# Minibinder design review: DNA-directed RNA polymerase subunit Rpo7 from Methanopyri

Target sequence: MYELVELETTVRIPPTQFTSDVEDAVLKALENDVEGKLFREDDTGEPIGFVVFVDEILDVENEGIFPGDGASYHRVRFRALVFRPVEREVVVGEVTRVKEYGAFVRLGPLDGLLHVSQILDEYMYYDGAREALVGEETGRELKRGDVIKVMIIGVSLNEERPRDSKIALTVKRPGLGKPEWWE

Starting binder: MRVRLIRRRRSVSITPEEIVELFDRKIERYKERLAEESREDVEADRAAIERLEELKEQARRSYRA

All structures and binding outcomes here are predictions from modeled interfaces, not measurements.

## The binder's strand

The first variant changed I to V at position 6 and R to H at position 51. Binder I6 had shared a backbone hydrogen bond with target E6 and packed against E6, L7 and E8, while binder R51 lay near target R163. Predicted affinity was essentially unchanged, and the starting design stayed. Valine, also β-branched, kept the backbone bond, and histidine made no steady contact.

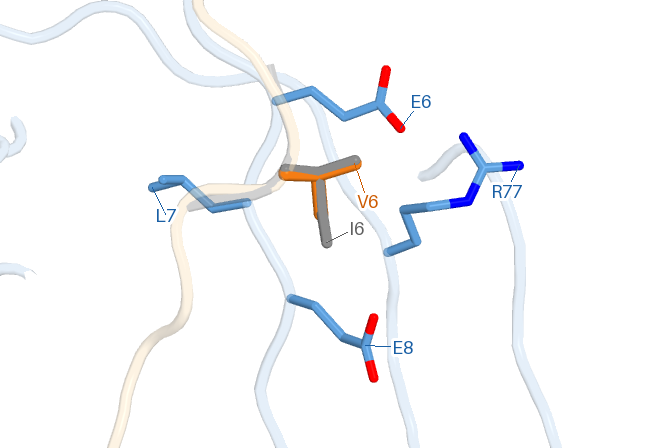
I to V at position 6 beside target E6, L7, E8 and R77, with the old side chain gray, the new one orange and target residues blue. These views use one predicted model apiece and draw its polar contacts as dashes; the description keeps to bonds found in a majority of the models.

Next came R to D at position 8 and R to S at position 29. Binder R8 had formed a salt bridge with target E3 and touched V5, P47, I48 and R84; binder R29 had hydrogen-bonded to the target backbone at V54 and D55. The pair was predicted to be neutral and was not kept. Neither replacement held a steady contact, suggesting that both arginines were dispensable.

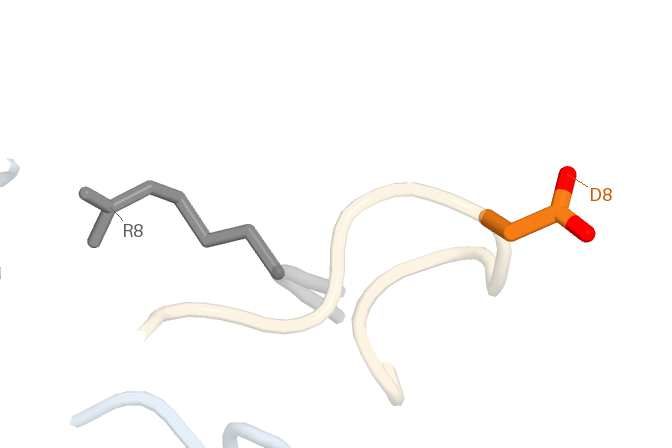
R to D at position 8, with the old binder overlaid on the new pose and no target residue close enough to draw.

Changing I to K at position 6 and R to E at position 9 altered two strand-pairing residues, the latter having bonded to and packed against target L4. Predicted affinity held level, so the start was retained. The lysine paired with target E8 instead, and the glutamate lay by target E6, suggesting that the strand could shift at little cost.

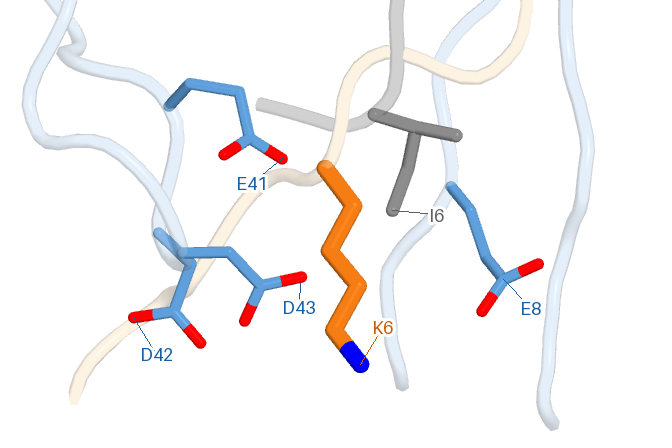
I to K at position 6 near target E8, E41, D42 and D43, with the old binder overlaid.

## The helices facing target E31, N32 and E35

One variant combined K to L at position 26 with R to E at position 51. Binder K26 had formed salt bridges with target E31 and E35, bonded to the V54 backbone and packed on F53; binder R51 lay near target R163. This was a poorer predicted binder and was dropped. Leucine kept only the F53 contact, a loss that probably outweighed the glutamate's new salt bridge to target R163.

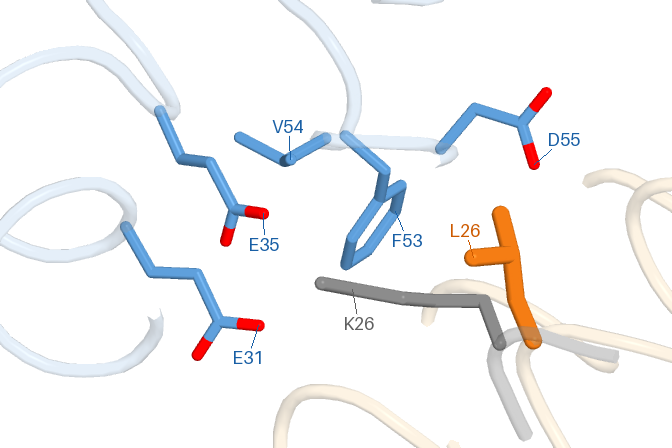
K to L at position 26 among target E31, E35, F53, V54 and D55.

The substitutions V to G at position 12 and A to K at position 44 replaced residues with no steady target contact. Predicted affinity rose, making this the best design so far. The lysine reached target N32 with a hydrogen bond, while the glycine made no contact but may have relaxed its loop. Either could have been responsible.

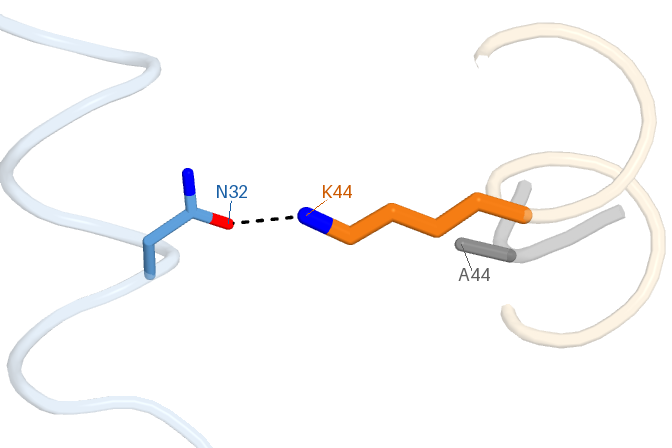
A to K at position 44 beside target N32.

## The strand and the helical contacts

On that background, R to E at position 8 accompanied Q to Y at position 58. The arginine had bridged to target E3, and the glutamine had bonded to the target L107 backbone. The predicted effect was neutral, and neither was adopted. Glutamate only grazed target L4 and V5, while tyrosine packed against target E94, R106 and G108, perhaps replacing the lost bond.

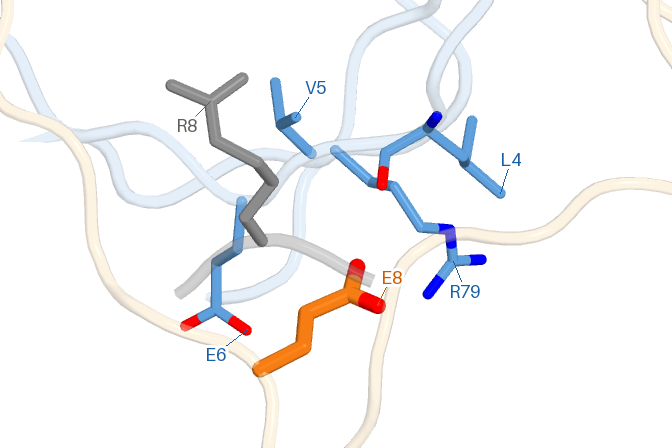
R to E at position 8 near target L4, V5, E6 and R79, with the old binder overlaid.

Another variant made I to G at position 6 and Q to S at position 58, where the old residues had packed along target E6 to E8 and bonded to target L107, respectively. It was predicted to destabilize the complex and was set aside. Glycine kept the backbone bond but lost the packing, and serine hardly reached the target. Since valine and lysine had been tolerated at position 6, glycine's flexibility may have weakened the strand.

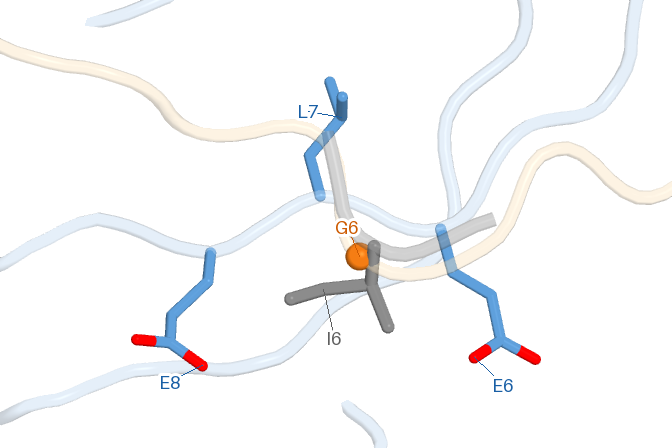
I to G at position 6 opposite target E6, L7 and E8.

R to P at position 7 was paired with Y to F at position 30. Binder R7 had shared a backbone bond with target E6, and binder Y30 had hydrogen-bonded to target E35. Predicted affinity fell, and the variant was discarded. Proline lost the E6 bond and lay against target E41 and I48; phenylalanine made no steady contact. Proline lacks a backbone NH and suits strands poorly, making it the likelier cause.

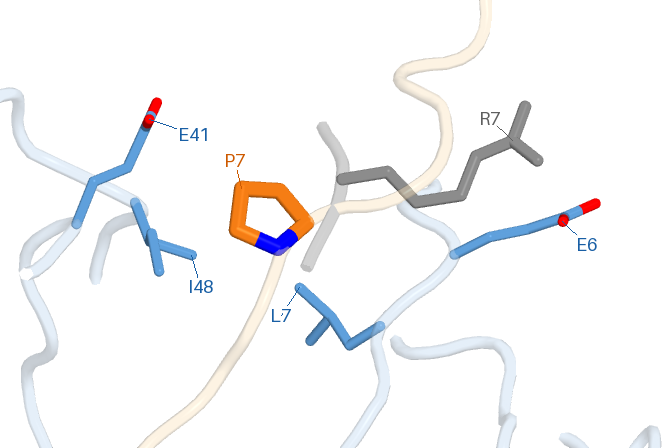
R to P at position 7 near target E6, L7, E41 and I48, with the old binder overlaid.

Then came L to E at position 5 and R to E at position 51. The leucine had packed on target V5, L7, E41 and I48, and the arginine now lay near target R106. Predicted affinity barely moved, and neither was kept. The glutamate at position 5 still packed on target L7 and I48, and the other bridged to target R163. This pointed to position 26 as the source of the earlier loss.

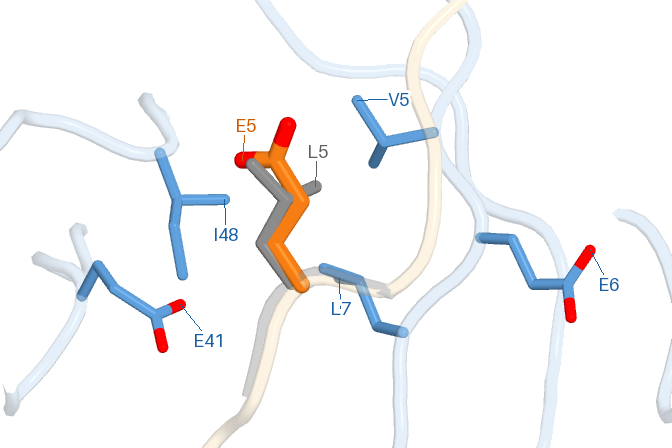
L to E at position 5 among target V5, E6, L7, E41 and I48.

R to K at position 8 and K to E at position 26 replaced the partners of target E3 and of target E31 and E35, respectively. The combination was predicted to be deleterious and was rejected. The new lysine lost the E3 bridge but stayed near target R84, and the glutamate faced both acids. As position 8 had tolerated even charge reversal, repulsion at position 26 was the likelier explanation.

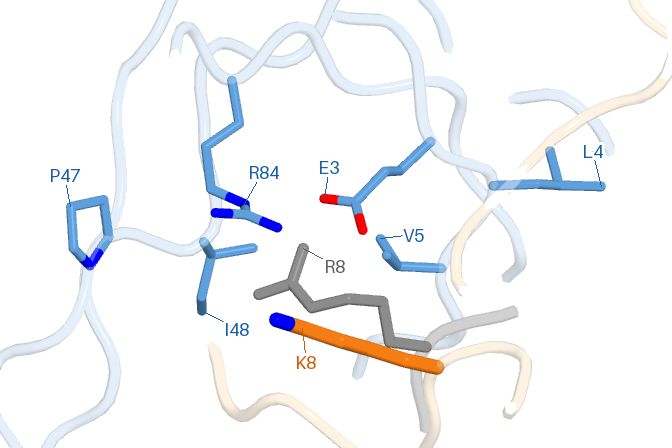
R to K at position 8 near target E3, L4, V5, P47, I48 and R84.

The next substitutions were V to I at position 3, which had packed on target L7 and F39, and R to A at position 7, which had paired with and packed on target E6. Predicted affinity was similar, leaving the best design so far in place. Isoleucine added contacts with target I48 and D42. Alanine kept the backbone bond, which apparently mattered more than the arginine side chain.

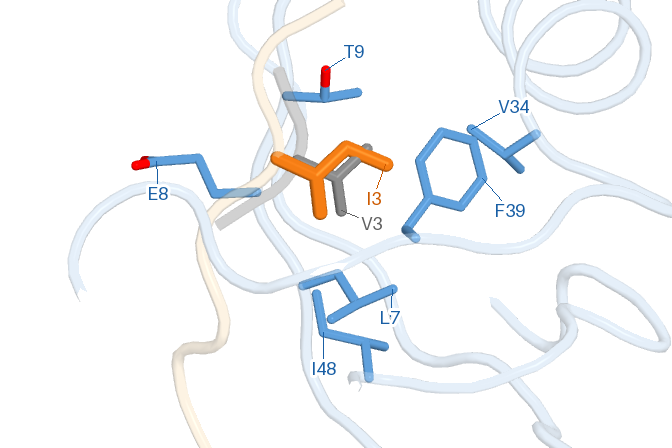
V to I at position 3 near target L7, E8, T9, V34, F39 and I48.

## The second helix and the surface around target V92

R to G at position 9 came with S to F at position 62. The arginine had paired with and packed on target L4, and the serine had bonded to the target V92 backbone. Together they were predicted to stabilize the complex, and both were carried forward. Glycine kept the backbone bond. Phenylalanine bonded to target V92 through its backbone and packed against M1, Y2, F83, E89, V91 and L107. Filling this largely hydrophobic pocket probably drove the gain, although it was not tested alone.

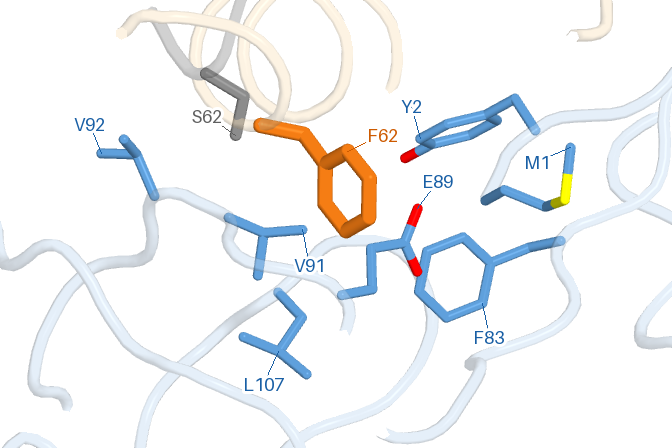
S to F at position 62 among target M1, Y2, F83, E89, V91, V92 and L107.

S to P at position 11 changed a loop residue without steady contacts, and Q to A at position 58 changed one now packing on target R106 and G108. These were predicted to be neutral and were left behind. Proline made no steady contact and alanine only brushed the target, suggesting that the glutamine contributed little.

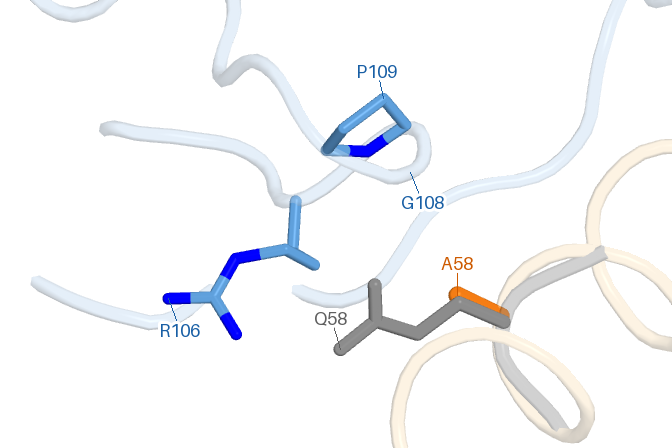
Q to A at position 58 near target R106, G108 and P109.

K to M at position 44 and F to N at position 62 replaced a lysine that by now only grazed target N32 and the ring occupying the pocket. Predicted affinity was lower, so both were dropped. Methionine made no steady contact, and asparagine touched only target V92. Emptying the pocket was the most plausible cause.

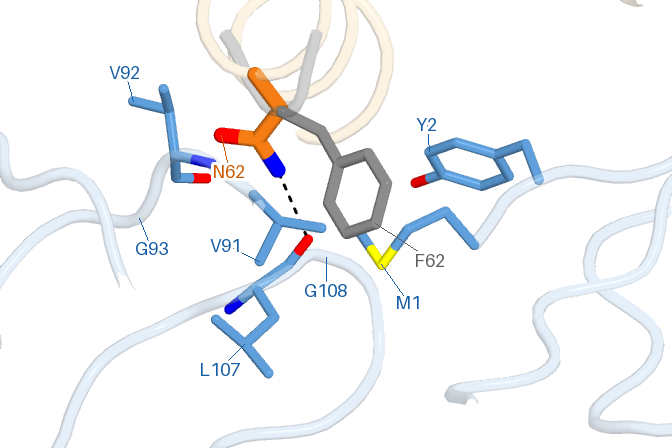
F to N at position 62 near target M1, Y2, V91, V92, G93, L107 and G108.

V to A at position 3 was tried with R to I at position 61. The valine had touched target L7 and F39; the arginine had bridged to target E94 and packed on V92, G93 and V147. Predicted affinity stayed about the same, and neither was retained. Alanine still touched target F39, and isoleucine target V92 and G93, so the salt bridge seemed expendable.

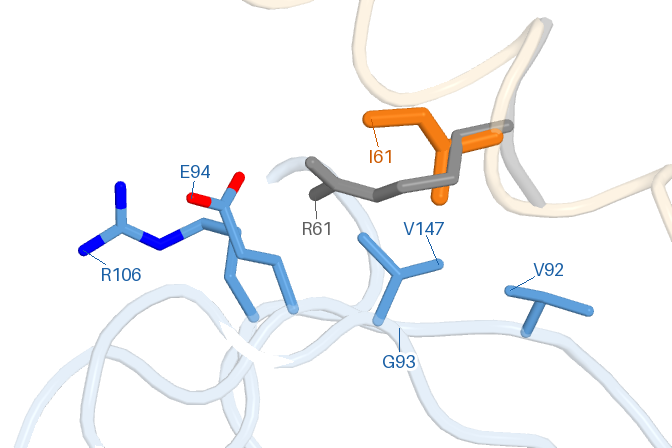
R to I at position 61 beside target V92, G93, E94, R106 and V147.

## The first helix and target F53

L to I at position 22 altered a residue packing on target L4 and F53, and Y to H at position 30 altered one that now scarcely reached target E31 and E35. The prediction showed no clear change in affinity, and the pair was not adopted. Isoleucine preserved the packing and added target L81. Histidine made no steady contact, suggesting that the tyrosine mattered little.

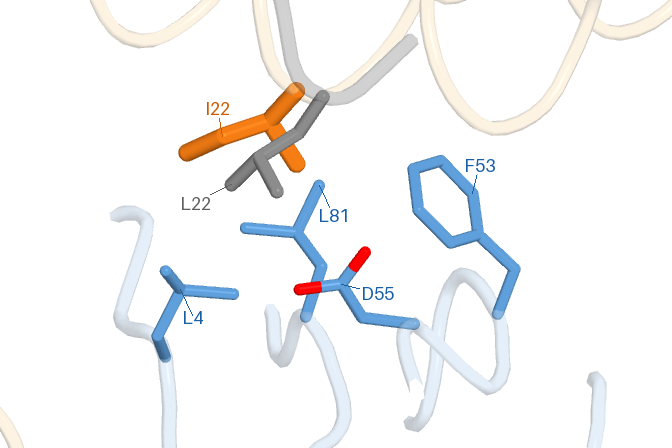
L to I at position 22 beside target L4, F53, D55 and L81.

## What the target wants

The best design overall carried R to G at position 9, V to G at position 12, A to K at position 44 and S to F at position 62. It was a far better predicted binder than the start, with a confidently modeled interface.

Final binder: MRVRLIRRGRSGSITPEEIVELFDRKIERYKERLAEESREDVEKDRAAIERLEELKEQARRFYRA

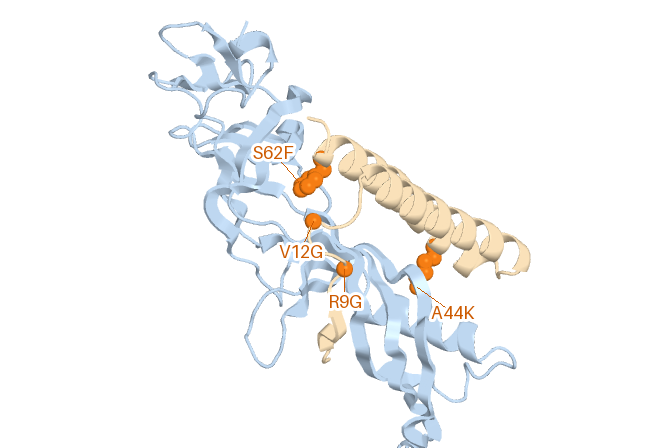
The final complex, with the target pale blue, the binder pale orange and changed side chains as orange spheres.

Substitutions were always paired, so individual roles remain inferences. The predictions favored a large hydrophobic side chain, here phenylalanine, at binder position 62, in the pocket by target Y2, F83, V91 and L107. They also favored lysine at binder position 26, facing target E31 and E35, and a strand at binder positions 4 to 9 paired with the target's backbone. Hydrophobic binder residues 22, 23 and 52 covered target F53, though only position 22 was varied, and conservatively.

Binder positions 3, 8, 51 and 61 appeared tolerant, and extra contacts alone did not guarantee higher predicted affinity. The predictions argued against glycine at binder position 6, proline at 7, a nonpolar or acidic residue at 26, and a small polar residue at 62.